The target was a 3'-5' exonuclease from Rhodobacterales, or possibly one domain of it.

Target sequence: MFPDRESELVALSQWAQLLRSDGIEPDEIAVLVRSEELVEEFSDFDKFVLLPMHEAKGAEFRAVAVAALDHDKLPDEGRIYAARDEPQLDEVMATERHLLYVAATRARDHLWLSGVEPISEFLADILEAAARS

Starting minibinder sequence: MKERLKELVERAFLIYGAEEAKENGELSDYFFPVEGYKGSKEAYDEYMEELEETDDPEEMEEIVERFFDEFGLYDNNPELYEEFEEILQ

A model of the two together, with the target as the first chain:
């Protein structure tokens, strides 16, 4: 978890450099974020496979970073506000949670998960489960 | 049934990765461990393919049980087992 986006970007860059030094090529590294707006924020990573999460379905990479897992980025606030009733909201929450799982499992060898505090509840759920062991 | 079981297995695998990182002293706020992931991911992919290829609820149950057993998820994660049983109802 990071206090701000700049800290997240610096740390992710360092992680990517470690992968490169291990011989992993740029086209084998994916950086996945929730939205096109976030793709623009992460434009320093455009030499890697930089995509919105939904575009990574069916693809696979040696290394994947799923970044910007912030409280107001995943689940997508626009979809939350557009839900008209509780069944629609439940469906939005379920499909948004599934996007995280699908994105993360595109990684074969290396996985990175990060967000800016306050982080997405979906990431927090995973970290809390691991803390209980 | 199938889609709920797939989502359960996906989440369980991410929890497994976080638990392994914690045990190895590698868990941080921002990534899962590098070592061990590759072999575990290959097994996970095989279970997901098996699960996708069947429509028989008894086969789905057996596949997910084998996954949980192989990844040792029961000991620390009773909530996953409870959700598994709920899906099977």
């Amino acid at each position: 978890m990071f206090p701000d986006r700049e800290s997240e970007l610096v740390a992710l860059s360092q992680w990517a450099q470690l992968l490169r030094s291990d011989g992993i090529e740029p086209d084998e590294i994916a950086v996945l974020v929730r939205s096109e707006e976030l793709v623009e924020e992460f434009s320093d990573f455009d030499k890697f496979v930089l995509l919105p999460m939904h575009e990574a379905k069916g693809a696979e990479f040696r290394a994947v970073a799923v970044a910007a897992l912030d409280h107001d980025k995943l689940p997508d606030e626009g979809r939350i506000y557009a839900a008209r009733d509780e069944p629609q909201l439940d469906e939005v929450m379920a499909t948004e949670r599934h996007l995280l799982y699908v994105a993360a499992t595109r990684a074969r060898d290396h996985l990175w998960l990060s967000g800016v505090e306050p982080i997405s509840e979906f990431l927090a759920d995973i970290l809390e489960a691991a803390a209980r062991s | 049934m199938k889609e709920r079981l797939k989502e359960l297995v996906e989440r369980a695998f991410l929890i497994y990765g976080a638990e392994e990182a914690k045990e190895n002293g590698e868990l941080s706020d921002y990534f899962f461990p590098v070592e061990g992931y590759k072999g575990s991911k290959e097994a996970y992919d095989e279970y997901m393919e098996e699960l996708e290829e069947t429509d028989d609820p008894e086969e789905m149950e057996e596949i997910v049980e084998r996954f949980f057993d192989e990844f040792g998820l029961y000991d620390n994660n009773p909530e996953l087992y409870e959700e598994f049983e709920e899906i099977l109802q």

All structures and all shifts in binding described here were computed, and none was checked by experiment.

The first mutant combined Y37M and E79I. Y37, in the binder's second helix, lay against target A107, D109 and L111, while E79, in its fourth, formed a salt bridge with target R132. Predicted binding was weaker, and the starting design was retained. The mutant could not be placed reliably on the target, so neither change could be blamed through its new contacts.

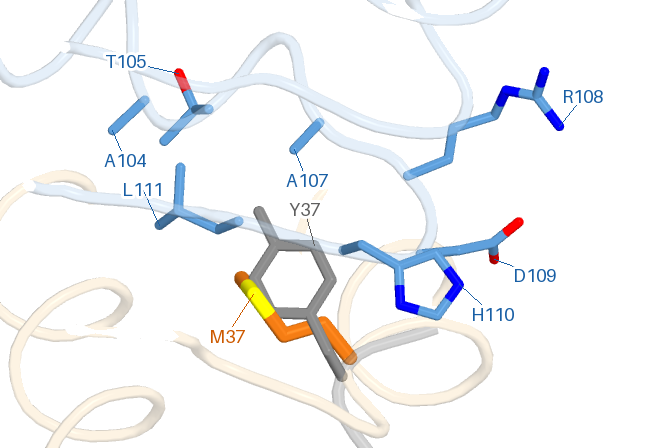
Y37M near target A107, D109 and L111, with the old side chain gray, the new one orange and target residues blue. Throughout, dashed lines are the polar contacts of just the one model drawn; only those that persist from model to model count as bonds in the text.

Next came E10M and Y44F. E10, in the binder's first helix, hydrogen-bonded to target H98 and touched Y101; Y44, in the second, rested on target T105. The predicted effect was positive, and this became the best design so far. M10 gave up the hydrogen bond but spread across Y101, V102 and T105, while F44 stayed on T105. This largely nonpolar helix face may suit side chains that shed water easily, although the two changes were not separated.

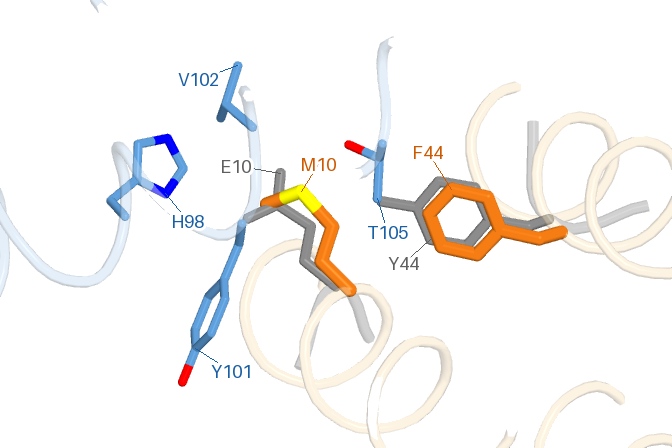
E10M and Y44F beside target H98, Y101, V102 and T105.

R11K was then paired with Y37M. Binder R11, in the first helix, leaned on target Y101, and Y37 covered target A107 through L111 except H110. Predicted binding was essentially unchanged, and neither change was kept. K11 still met Y101, whereas M37 found no stable partner, suggesting that the tyrosine's contacts were dispensable here.

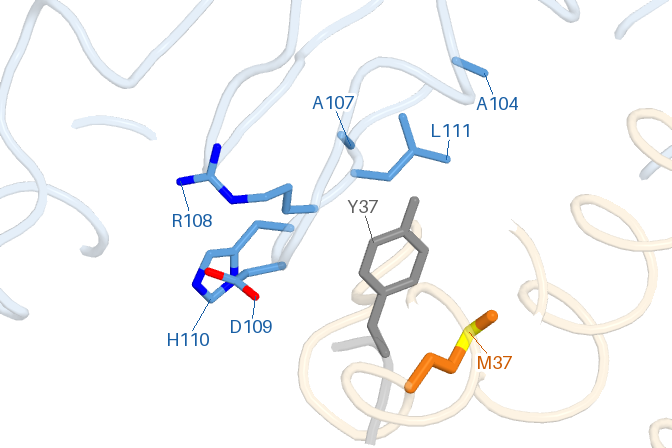
Y37M near target A107, R108, D109 and L111.

Another mutant carried F13I, F32D and Y37L. F13, in the first helix, only grazed target T105; F32, on the binder's strand, sat against target L111, L113 and I126; and Y37 lay as before. It was inferior by the score and was discarded. I13 remained peripheral, L37 had no lasting contact, and D32 merely brushed target W15 and L111. Putting a charge beside a hydrophobic patch was a plausible cause, since carboxylates are costly to strip of water, but the other changes may have contributed.

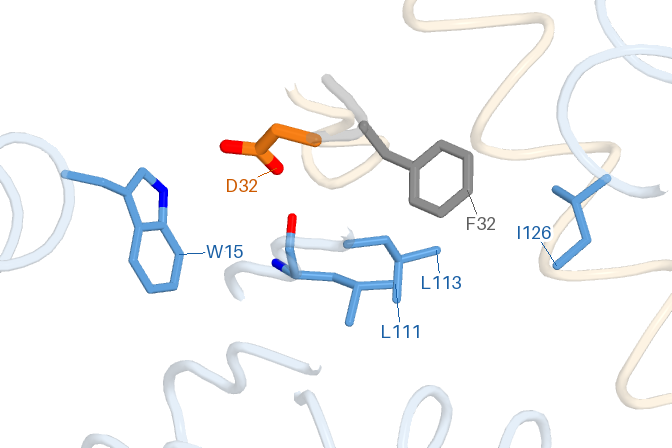
F32D with target W15, L111, L113 and I126.

V34T and K38Q altered a strand residue that skimmed target D109 and H110 and a second-helix residue that touched D109. The predicted effect was neutral, so both were dropped. T34 still skimmed D109 and Q38 still rested on it. Apparently the positive charge at position 38 added little despite its acidic neighbor.

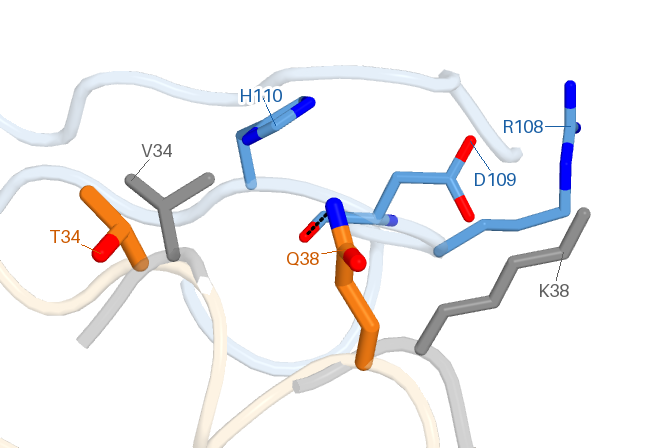
K38Q and V34T beside target R108, D109 and H110.

E7D, R11K and L27F followed. Binder E7 and R11 both contacted target Y101 from the first helix, while L27, in a loop, scarcely reached target L127. Predicted binding was stronger, and all three were carried forward. D7 hydrogen-bonded to target H98, K11 stayed on Y101, and F27 settled against L127. The shorter acid may have fitted the histidine better, and the larger ring may have closed a hydrophobic gap, but their shares could not be assigned.

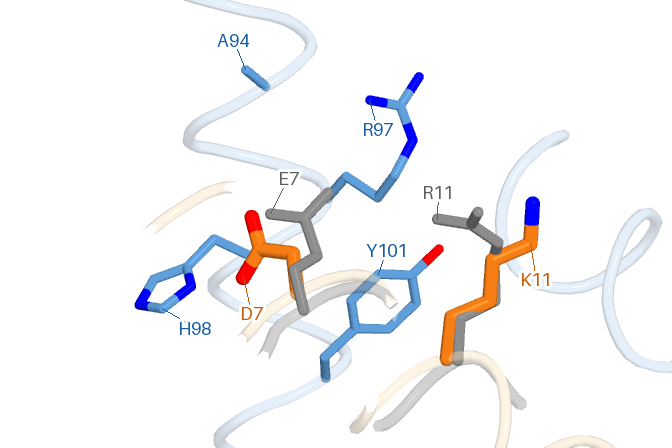
E7D and R11K near target R97, H98 and Y101.

E35S was tried with Y37M. Binder E35, on the strand, had no consistent partner, and Y37 now only brushed target D109. The mutant was comparable by the score and was set aside. S35 stayed clear of the target and M37 made faint contacts with target R108, D109 and L111, so little had been gained or lost.

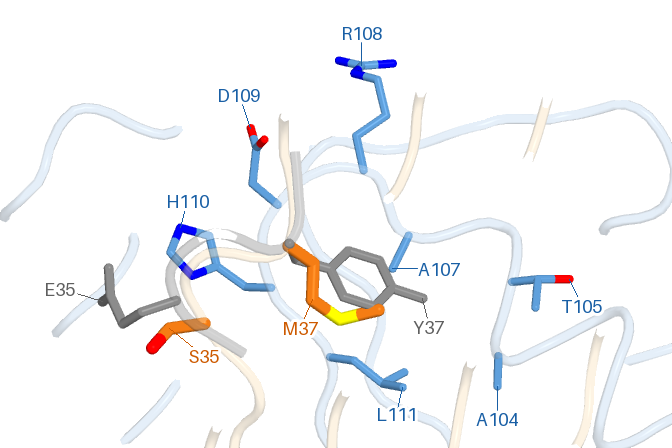
Y37M and E35S near target R108, D109, H110 and L111.

E23A and P33S changed a first-helix residue with no regular target contact and a strand proline that grazed target L111. Predicted binding held level, and the pair was not adopted. A23 remained off the interface, and S33 lightly touched target W15, H110 and L111. A few contacts appeared elsewhere without an evident benefit.

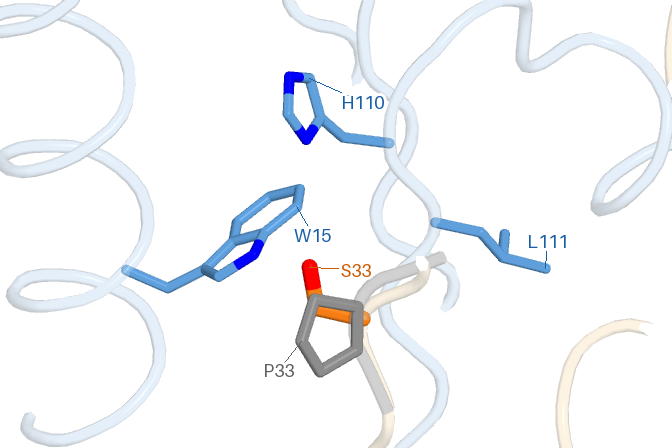
P33S with target W15, H110 and L111.

The next mutant contained E19M, E35S and N76K. E19, in the binder's first helix, touched target A130 and S133 and hydrogen-bonded to the serine; E35 and loop residue N76 had no stable partners. The predicted effect was negligible, leaving the best design so far in place. M19 kept both neighbors without the hydrogen bond, and S35 and K76 made only glancing contacts. That bond therefore seemed unnecessary.

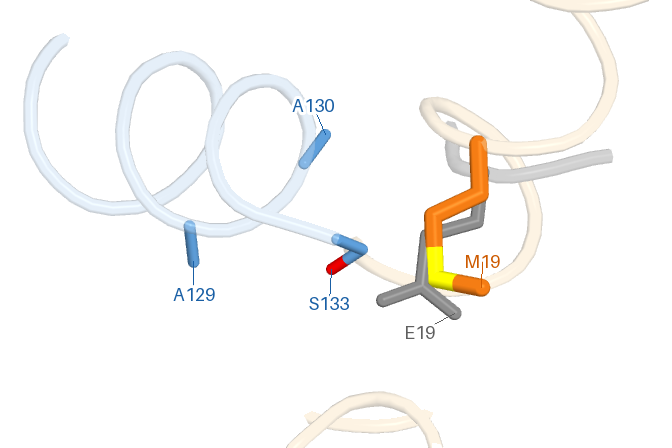
E19M beside target A129, A130 and S133.

D29S was made alone, at a binder loop position that just reached target M1. Predicted binding was neither stronger nor weaker, and D29 stayed. S29 brushed target W15, L111 and W112, while binder K41 lost its salt bridge to target E60. The contacts rearranged with no apparent net gain.

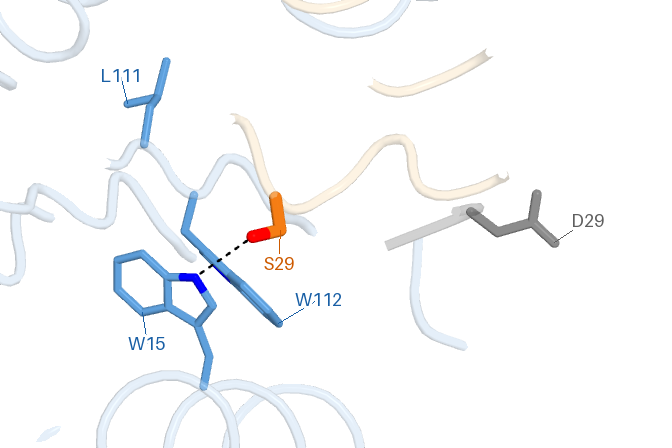
D29S near target W15, L111 and W112, with the old binder superimposed on the new pose.

E35S was also tested singly, replacing the strand glutamate that lacked a persistent partner. The result was equivalent by the score and was not kept. S35 only skimmed target D109 and H110, consistent with the indifference seen in the combinations.

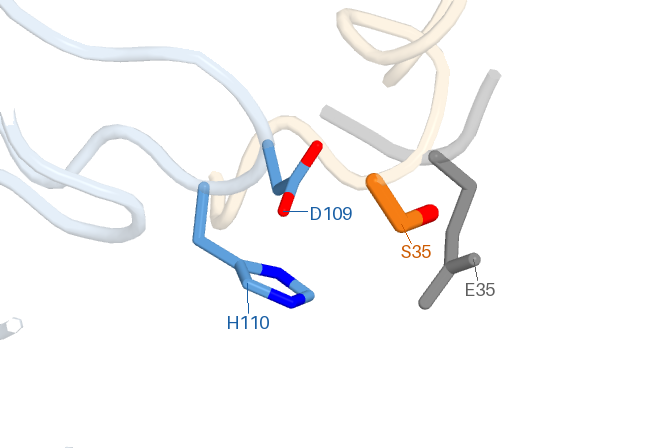
E35S beside target D109 and H110.

G17Q was then combined with Y37M. G17, in the binder's first helix, made no sustained target contact, and Y37 grazed target D109. This mutant was superior by the score and became the best design so far. M37 lay against target A107, D109 and H110 and formed a backbone-to-backbone hydrogen bond with D109, while Q17 stayed off the interface. Because Y37M had brought no gain in earlier combinations, methionine was an incomplete explanation. Glutamine favors helices more than glycine does and may have steadied the binder, but it was not tested alone.

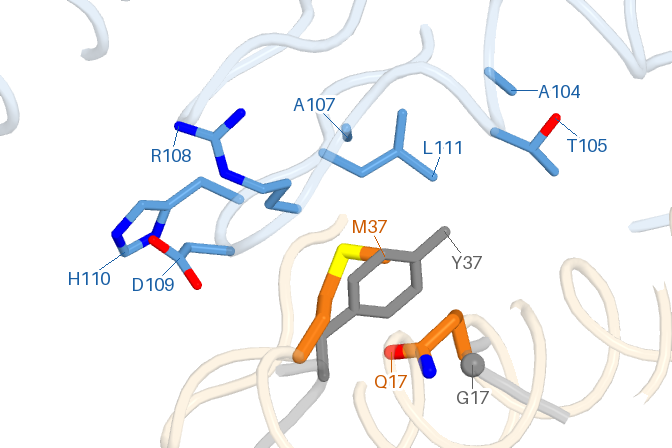
Y37M and G17Q with target A107, D109, H110 and L111.

F31N, F32L and F44Y were introduced together. On the binder's strand, F31 contacted target L111 and L113 and F32 contacted target W15; F44 rested on target T105. Predicted binding was much weaker, and the changes were rejected. N31 met target F2 instead, L32 touched L113 and L127 and bonded to L113 through the backbone, and Y44 remained on T105. Losing both aromatic rings from the strand probably cost hydrophobic burial, though restoring the hydroxyl at position 44 may also have mattered.

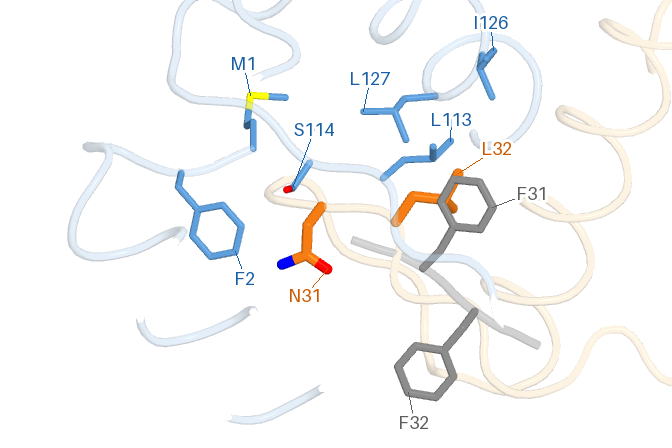
F32L and F31N near target F2, L113 and L127, with the old binder superimposed on the new pose.

D29S was revisited in this background, where binder D29 touched target M1 and F2 and hydrogen-bonded to the backbone of M1. The predicted effect was again neutral, and aspartate was retained. S29 reproduced these interactions, so the charge appeared unimportant.

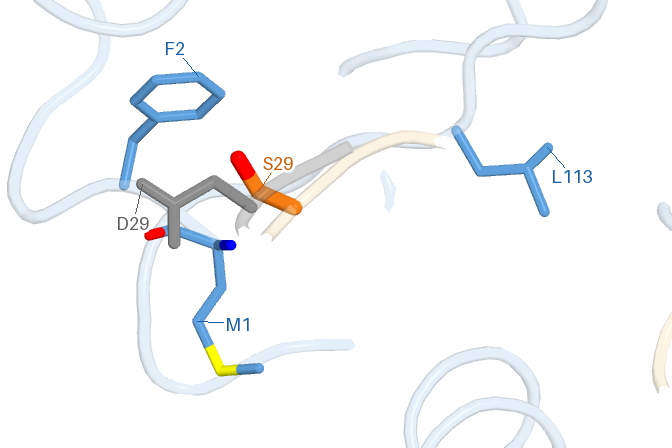
D29S with target M1, F2 and L113.

D7E and K22R lengthened two side chains in the binder's first helix. D7 touched target Y101 and hydrogen-bonded to H98; K22 lay on target A131 and bonded to the backbones of A131 and S133. The predicted effect was negative, so neither was kept. E7 retained only Y101, while R22 hydrogen-bonded to A130 and S133 but no longer lay on A131. The loss of H98 supported a preference for the shorter acid, without excluding a cost from arginine.

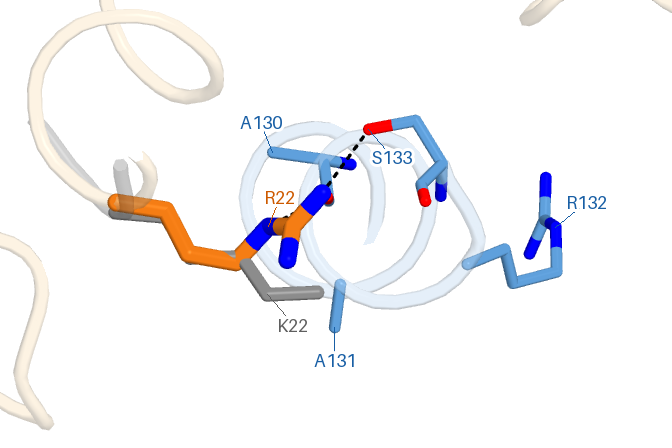
K22R beside target A130, A131, R132 and S133.

In the mutant with E19H and K38L, the replaced glutamate had rested on target A130 and S133, and the lysine had brushed target R108 and D109. Predicted binding was weaker, and both changes were abandoned. H19 hydrogen-bonded to S133 but left A130, and L38 remained marginal. Binder K22 and F27 also lost target A131. Since methionine had been tolerated at position 19, a flexible chain may fit there better than a ring, although K38L could have been responsible.

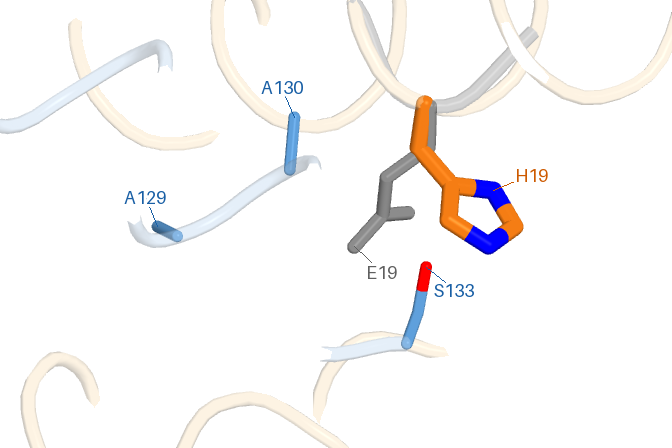
E19H with target A129, A130 and S133.

M10Y and F27Y put tyrosines at two nonpolar sites. Binder M10 covered target Y101, V102 and T105, and F27 covered target L127, A130 and A131. The mutant proved inferior by the score and was not pursued. Y10 reached target H98 but lost V102; Y27 hydrogen-bonded to the backbone of L127 but lost both alanines. The new bond evidently did not offset what was likely a poorer hydrophobic fit at one or both sites.

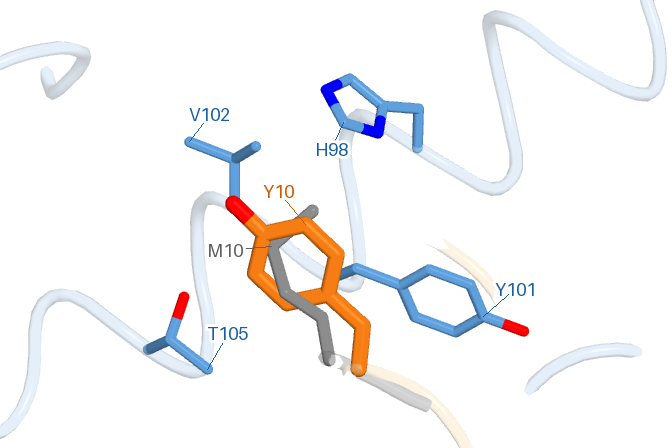
M10Y beside target H98, Y101, V102 and T105.

P33S was then made alone, where the binder's strand proline lightly touched target D109 and L111. Predicted binding was stronger, and the change was kept. S33 rested on target W112, binder F31 gained target S114, and binder Y30 gained target E117 and a backbone hydrogen bond with G115. Proline lacks an amide hydrogen and restricts the backbone, so its removal may have eased pairing with the target's strand. The same change had been neutral alongside E23A in an earlier design, so the benefit seemed to depend on context.

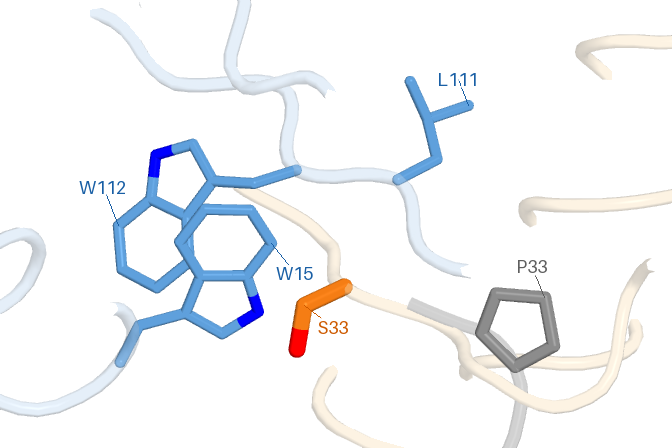
P33S near target W15, L111 and W112, with the old binder superimposed on the new pose.

This mutant was the best design overall, carrying E7D, E10M, R11K, G17Q, L27F, P33S, Y37M and Y44F. It was far superior to the start by the score, and its interface was predicted with confidence.

Final sequence: MKERLKDLVMKAFLIYQAEEAKENGEFSDYFFSVEGMKGSKEAFDEYMEELEETDDPEEMEEIVERFFDEFGLYDNNPELYEEFEEILQ

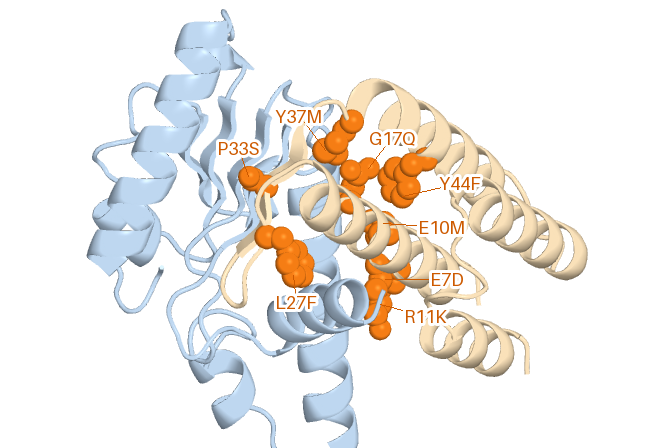
The final complex, with the target pale blue, the binder pale orange and side chains that differ from the start shown as orange spheres.

Taken together, the predictions favored a binder that covered two target helices and paired with the strand nearby. Against the helix bearing H98 to T105, they favored a short acid at binder position 7, methionine at 10 and phenylalanine at 44, with lysine or arginine at 11. Against target I126 to S133, they favored phenylalanine at 27, a flexible chain at 19 and lysine at 22. Binder L14, I15 and K41 also contributed contacts but were never varied, and E79 kept its salt bridge to target R132.

Along target D109 to G115, the preferred binder had aromatic rings at 31 and 32, serine at 33 once the other changes were present, and a backbone able to hydrogen-bond at 30, 32, 34, 36 and 37. Methionine at 37 was favored only in company with glutamine at 17, while positions 29 and 35 tolerated serine without benefit. The combinations to avoid, by these predictions, were those that put a charge at 32, removed both strand rings, placed tyrosines at 10 and 27, lengthened residues 7 and 22, or paired histidine at 19 with leucine at 38.